Target, the head-tail adaptor protein from Rhodobacterales: MRAADFDIVVTFQKKIRVPNGGGGHVVDWPEEGDAGNAKRWAAVWSNRQSTSDEEVDGSRVANAADYRLIVRSDSFVQAVTHDWRVLIGGQPYAIKSVALPDRVRGTITMIIQGGQPT

Starting design, a 94-residue minibinder: SHSNLLAEISDKELENIFRGVFDVENKSAQAIVAKLFKSLPPEFADEFFDIQNEALEKLDKVKKKGKDKKKLDKIYKEKIKRIRKLVKKIEKAQ

Modelled complex:
């Protein structure tokens, strides 16, 4: 993986569960400078396999677009799970899966999905 | 072609570009940094990438809503200083 492939800045955000005063919780997201919020350079590629599965339903699932996101492995990124989200160009993407770190390349690959409100 | 692009950009312009990559709507700043990555020989491109990510790791702890301008300025000044050392390494290797 060459450094030039990591040409998009993304923001990782860890989900926060905030009590709503009625015994339930609402979801919130950390702001810049808070724990669980950080920017990283990433490679982002289209993920055609996930799109194929959803086409069988007779529509292209207009609210879903799957991408492969690749980042350099570090202690912050290693904590990312499917409970987190990622922002790209201000748009939120759900994290569908996080692969084990690729120790040969020093990267972590994630499958992300756009077009759904979070 | 030879990668003197970093040497041709002033410190002020380079700082403006680096600050611009945090603006999610500023595709121009991200494209410029990506072009700089691609213009460098591989061994120097890796060091440039490390400088970028290490600056981002320091920025993880800075709250922009708090207007902590002094901490931001220091991080960007240190980033530029590291880039100028990298430029000297590239020039020496040529």
């Amino acid at each position: 993986m060459r450094a030039a492939d990591f040409d998009i800045v993304v923001t990782f955000q860890k989900k926060i569960r905030v009590p709503n005063g009625g015994g339930g919780h609402v979801v919130d997201w950390p702001e810049e400078g808070d724990a669980g919020n950080a920017k990283r350079w990433a490679a982002v590629w289209s993920n055609r396999q996930s799109t194929s599965d959803e086409e069988v339903d007779g529509s292209r699932v207009a609210n879903a677009a799957d991408y492969r996101l690749i980042v350099r492995s570090d202690s912050f990124v290693q904590a990312v799970t499917h409970d987190w989200r990622v922002l790209i160009g201000g748009q939120p993407y759900a994290i569908k899966s996080v692969a084990l770190p690729d120790r040969v390349r020093g990267t972590i690959t994630m499958i992300i999905q756009g077009g759904q409100p979070t | 072609s030879h990668s003197n692009l970093l040497a041709e950009i002033s410190d002020k312009e380079l700082e403006n570009i680096f600050r611009g990559v945090f603006d999610v709507e500023n595709k121009s700043a991200q494209a410029i940094v990506a072009k700089l990555f691609k213009s460098l020989p591989p061994e120097f491109a890796d060091e440039f990438f490390d400088i970028q990510n290490e600056a981002l790791e320091k920025l993880d702890k800075v709250k922009k809503k708090g207007k902590d301008k002094k901490k931001l300025d220091k991080i960007y000044k240190e980033k530029i200083k590291r880039i100028r050392k990298l430029v000297k390494k590239i020039e020496k290797a040529q």

The site centred on the target's A38–W41 strand. Binder residues V21, Q30, V33, F37 and F49 surrounded the target's W41, while the binder's D50 formed a salt bridge with the target's R72. Nothing was measured: all structures and outcomes here were computed.

The first variant was K65→Q, at a binder loop position with no steady target contact. In its presence, predicted binding appeared unaffected. The glutamine found no partner either, which probably explains the tie, and the starting design remained the current lead.

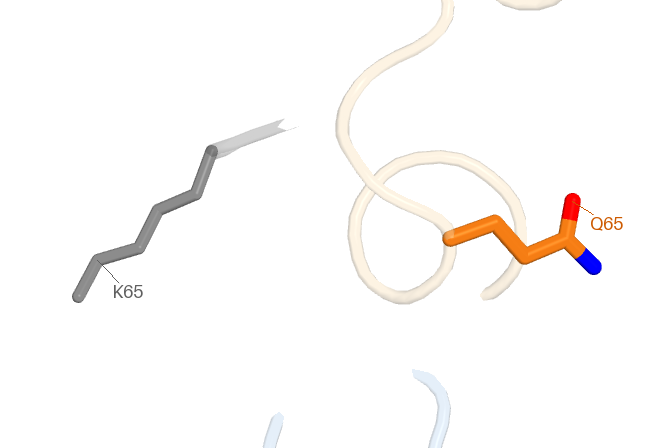
K65→Q with the old binder overlaid on the new pose (old side chain gray, new orange; target residues are blue, though none is near enough here). In every panel, a dashed line is a polar contact in that particular model; the text goes by what most predictions agree on, which may be fewer bonds.

F37→L + D60→F changed residues resting on the target's A4 and W41, and on A38, respectively. With both in place, the target was predicted to be engaged far worse than by the current lead. No reliable pose emerged, so contacts could not explain the result.

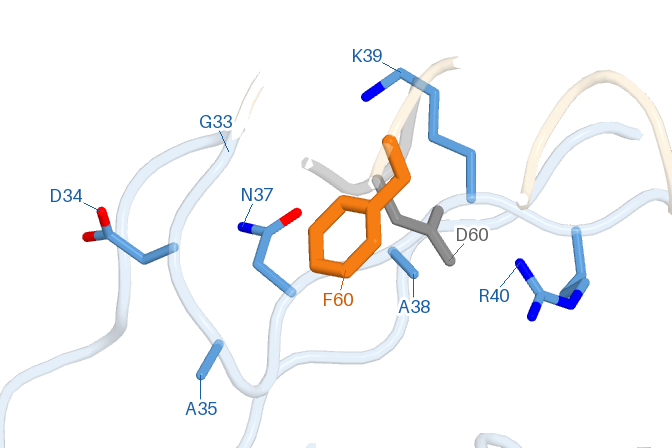
D60→F beside target G33–A35 and N37–R40.

F22→Y + F37→I replaced two rings, the first against the target's K39 and the second against A4 and W41. Given this pair, the model expected greatly improved binding, and it became the current lead. Y22 kept the packing and added a backbone hydrogen bond to K39, I37 settled on the target's A3 and A4, and the binder's E25 reached the target's T11 and K39. Isoleucine may fit that small alanine patch better, though this variant alone could not divide the credit.

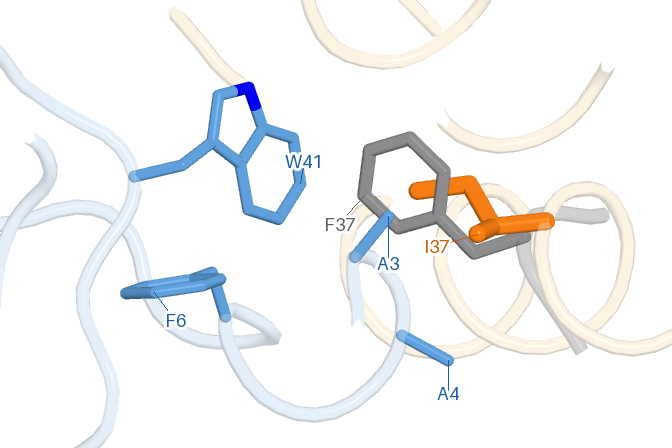
F37→I among target A3, A4, F6 and W41.

Next came L56→P + K64→R, where the leucine had covered the target's K39, R40 and W41 and the lysine had touched E32. Compared with the current lead, its predicted binding was judged worse. The pose shifted, with P56 retaining only R40 and R64 moving to the target's G33 and A35. Proline lacks a backbone NH and may have distorted helix 4.

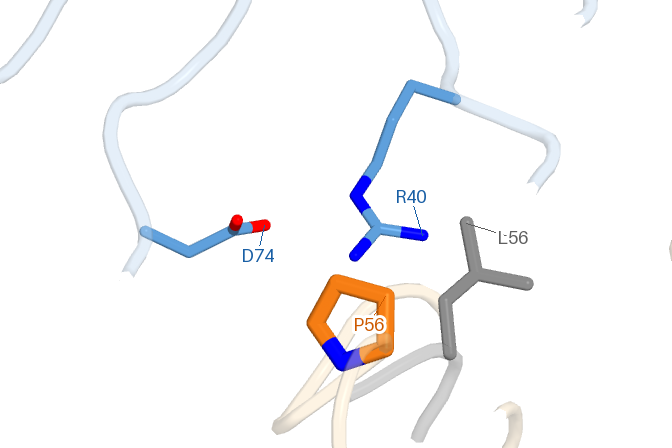
L56→P near target R40 and D74, with the old binder overlaid on the new pose.

A34→I + K61→A altered residues that only grazed the target's D7 and G33. In the prediction, this made for a far worse binder. I34 pressed on the target's D7 and W41, A61 had no steady partner, and the binder's E25 lost its links to T11 and K39. Extra bulk at 34 may have nudged the binder out of place.

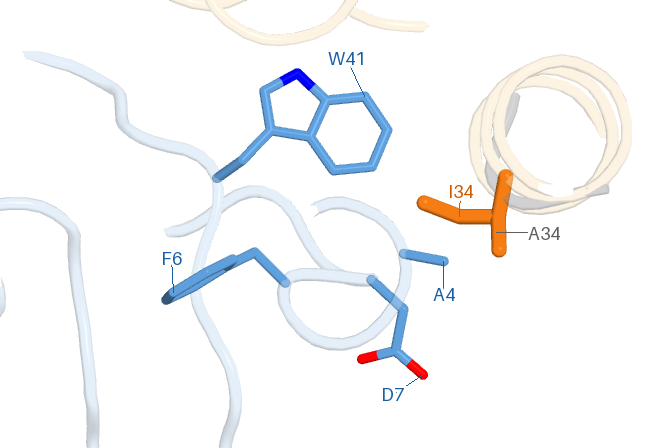
A34→I beside target A4, F6, D7 and W41.

Q30→M replaced a glutamine that hydrogen-bonded to the target's V9 backbone and lay against W41. Built from the current lead, it was modelled as much the weaker binder. Methionine touched the target's I8, V9 and W41, but that packing apparently could not repay the lost hydrogen bond.

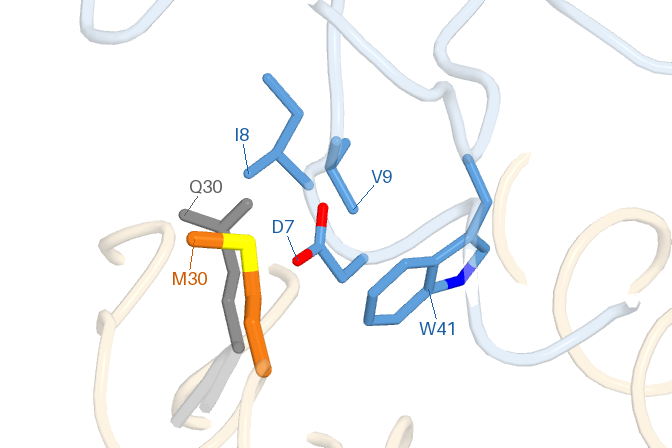
Q30→M with target D7, I8, V9 and W41.

In Q52→P + K64→L, the glutamine had brushed the target's W41 and the lysine had leaned on E32. With these substitutions, predicted binding appeared sharply diminished. Both new residues kept those contacts, but the binder's E25 lost its salt bridge to the target's K39. Another proline in helix 4 was a plausible cause, though it was not tested alone.

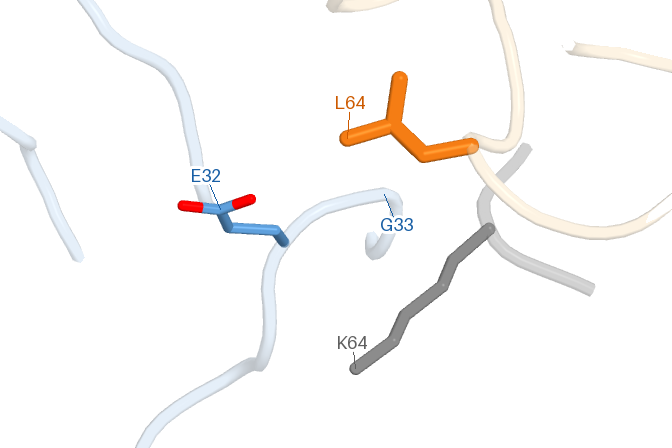
K64→L near target E32 and G33, with the old binder overlaid on the new pose.

K38→E reversed the charge of a residue lying against the target's A4. With it in place, modelled engagement was far worse than the current lead's. E38 still touched A4, but the binder's E25 let go of T11 and K39. The target's D7 lies near this helix and may disfavor another acid.

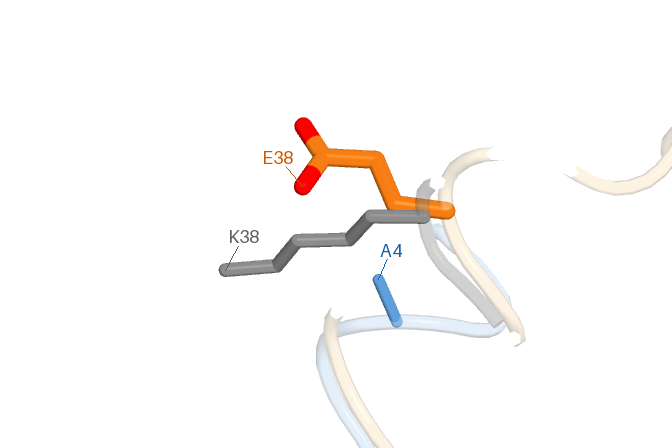
K38→E beside target A4.

I37→D + L56→I changed the residues covering the target's A3 and A4 and its K39–W41 stretch. Given both, the model expected greatly diminished binding and could not place the binder with confidence. Burying a carboxylate against alanines is probably costly, although I56 may have contributed.

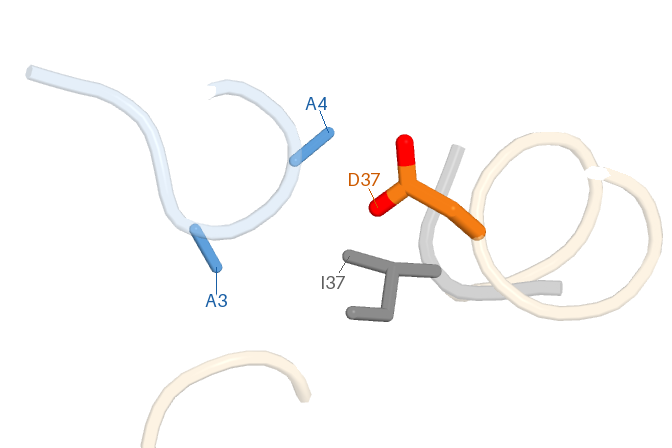
I37→D by target A3 and A4, with the variant overlaid on the earlier design's pose.

P42→D involved a helix 4 residue with no lasting target contact. Its predicted binding was judged better, and it became the current lead, carrying Y22 and I37 along. D42 had no steady partner either, and the only gain was the binder's A34 settling on the target's D7. Aspartate often suits the start of a helix, but the contacts did not clearly explain the improvement.

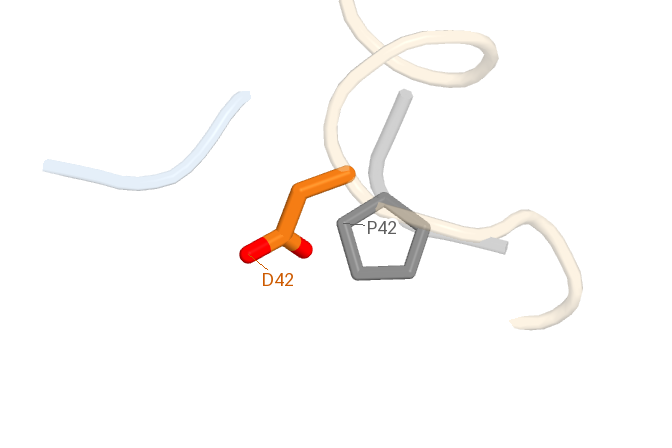
P42→D, with no target residue near enough to draw.

I37→F restored the original ring where isoleucine had sat on the target's A3 and A4. This made for a far worse predicted binder. F37 lay against the target's W41 instead, and the binder's N53 and L56 lost their packing there, suggesting crowding. This single substitution showed that I37 mattered in its own right.

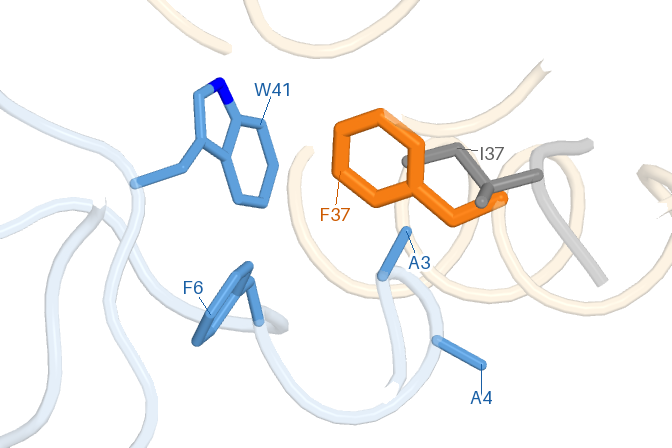
I37→F among target A3, A4, F6 and W41.

L56→Q put a polar side chain where leucine had spanned the target's K39, R40 and W41. It was computed to be much the weaker binder. Q56 held only K39, and the binder's Y22 and E25 lost their polar bonds to that lysine. Leucine probably suits the nonpolar surface formed by the tryptophan ring and the lysine and arginine stems.

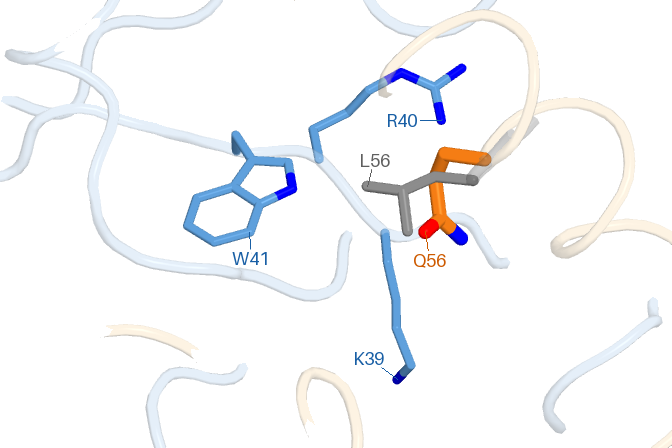
L56→Q against target K39, R40 and W41.

V62→A trimmed a loop residue that only skimmed the target's E32 and G33. In its presence, predicted binding appeared much diminished. A62 made no steady contact, and the binder's D60 lost its salt bridge to the target's R40. Valine may support the loop's shape, since its own contacts seemed too slight to explain the drop.

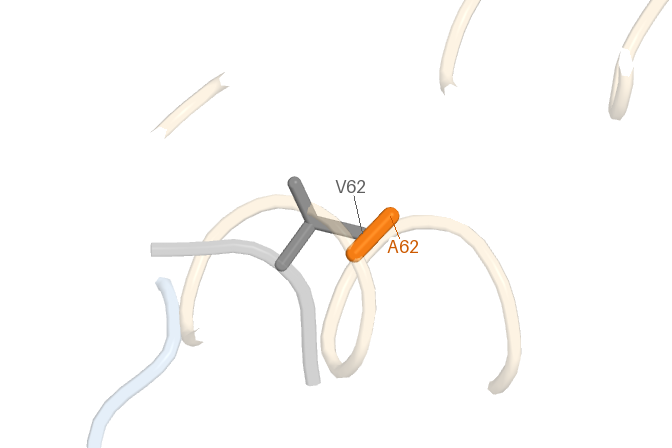
V62→A, with no target residue within drawing range.

E25→D + K64→L changed two loop residues. E25 had bonded to the target's T11, K39 and G89 backbone, while K64 had paired with E32. With both substitutions in place, the target was engaged far worse in the model. D25 merely grazed the target's G90, and L64 moved to D34 and A35. Aspartate was probably too short for the network, though the lost E32 salt bridge could also have mattered.

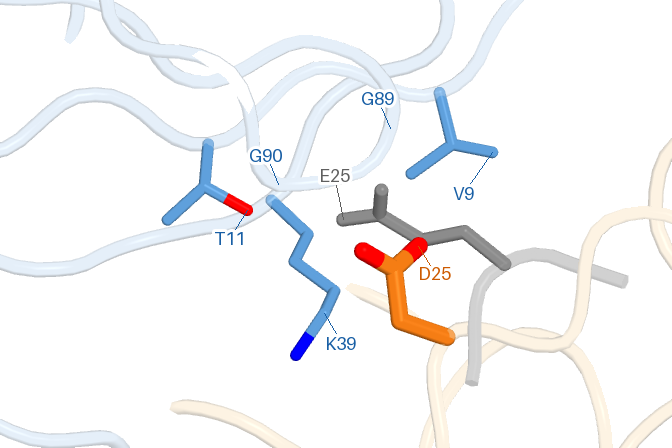
E25→D with target V9, T11, K39, G89 and G90.

E25→L + Q30→I replaced that same glutamate and the glutamine that touched the target's I8, W41 and V9 backbone. Given this pair, the model expected diminished binding. L25 lay on the target's V9 and K39, and I30 on V9 and W41. Hydrophobic contact seemed to compensate only partly for the missing polar bonds.

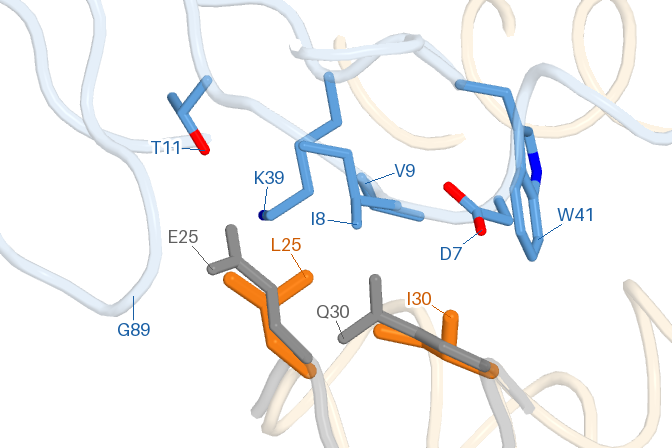
E25→L + Q30→I around target D7–V9, T11, K39, W41 and G89.

D46→F + D60→S removed two acids. D46 had paired with the target's R72, while D60 had touched A38, bonded to the K39 backbone and paired with R40. Predicted binding was judged worse than the current lead's. F46 spread over the target's R2, A3 and R72, and S60 kept A38 and made a backbone hydrogen bond with G33. These gains apparently fell short of the salt bridges they replaced.

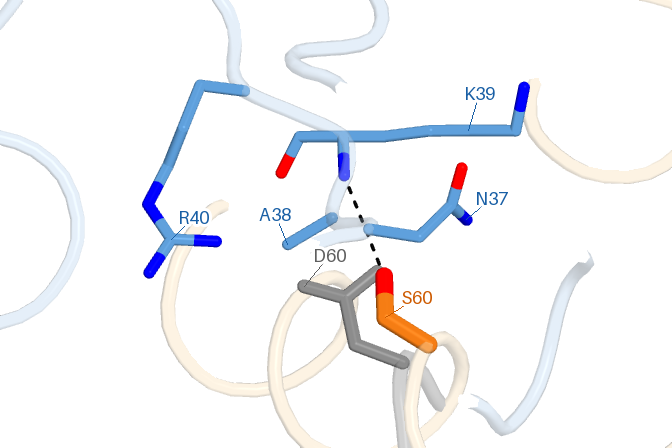
D60→S beside target N37, A38, K39 and R40.

Q52→I changed a residue in only glancing contact with the target's W41. By prediction, it made for a far worse binder. I52 did pack against W41, but the binder's V21 lost the target's V9, and E25 lost T11 and K39. A β-branched side chain here may have disturbed helix 4 or the binder's seating.

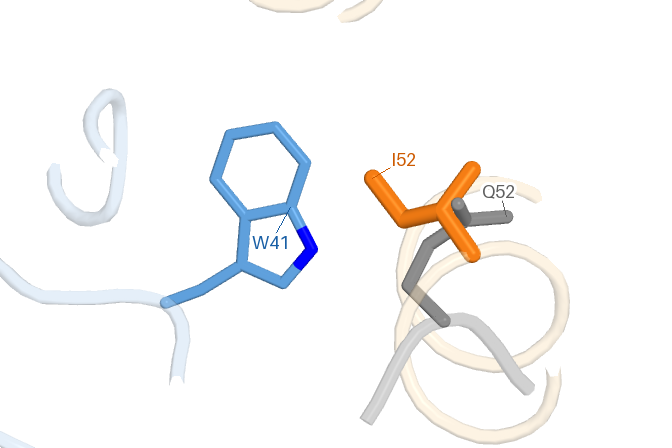
Q52→I beside target W41.

In K63→Y + K69→P, K63 had touched the target's G33 and paired with D34, while K69 in helix 5 had no steady partner. The variant was modelled as much the weaker binder. Y63 moved onto the target's E32, where the binder's K64 lost its packing, and P69 made no lasting contact. Either the lost salt bridge or the helical proline could have been responsible.

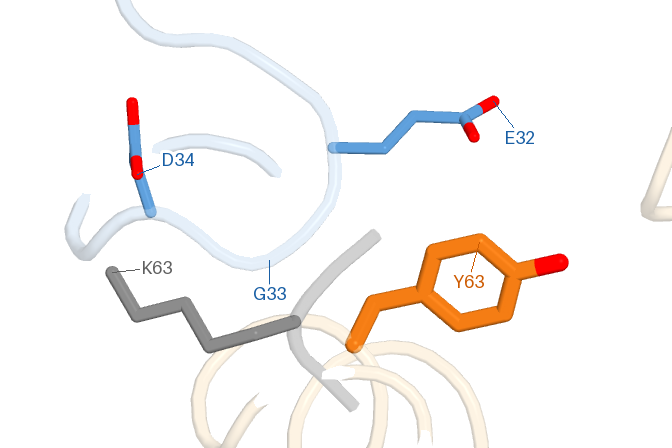
K63→Y near target E32, G33 and D34.

The best design overall carried F22→Y + F37→I + P42→D and was predicted to bind far better than the start, with a confidently modelled interface: SHSNLLAEISDKELENIFRGVYDVENKSAQAIVAKLIKSLPDEFADEFFDIQNEALEKLDKVKKKGKDKKKLDKIYKEKIKRIRKLVKKIEKAQ

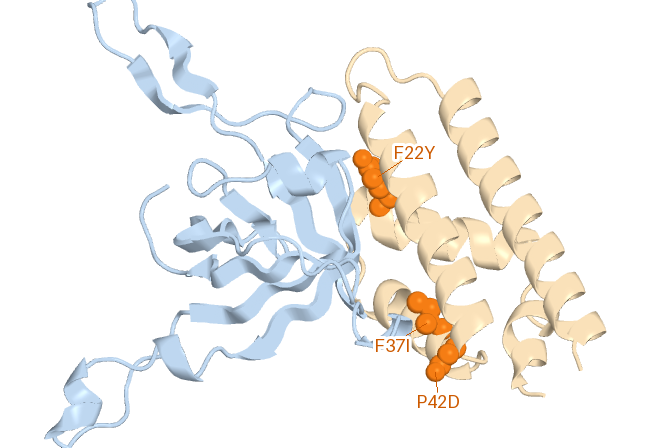
The final complex, with the target pale blue, the binder pale orange and the substituted side chains as orange spheres.

Taken together, the predictions favored a binder that surrounds the target's W41 with nonpolar side chains at V21, V33, F49 and L56, and covers the target's A3 and A4 with isoleucine at 37. Single substitutions supported I37, L56 and the backbone-bonding Q30, as well as D42, Q52 and V62, which made little or no contact. Y22 lay against the target's K39 but was never tested alone.

Around that core, the favored design matched the target's charges: a full-length glutamate at 25 for T11 and K39, aspartates at 46 and 50 for R72 and at 60 for R40, and lysines at 63–65 for the acidic E31–D34 loop. The predictions argued against phenylalanine at 37, glutamate at 38, glutamine at 56 and, less cleanly, prolines within helices. They also disfavored trading polar bonds for extra hydrophobic contact.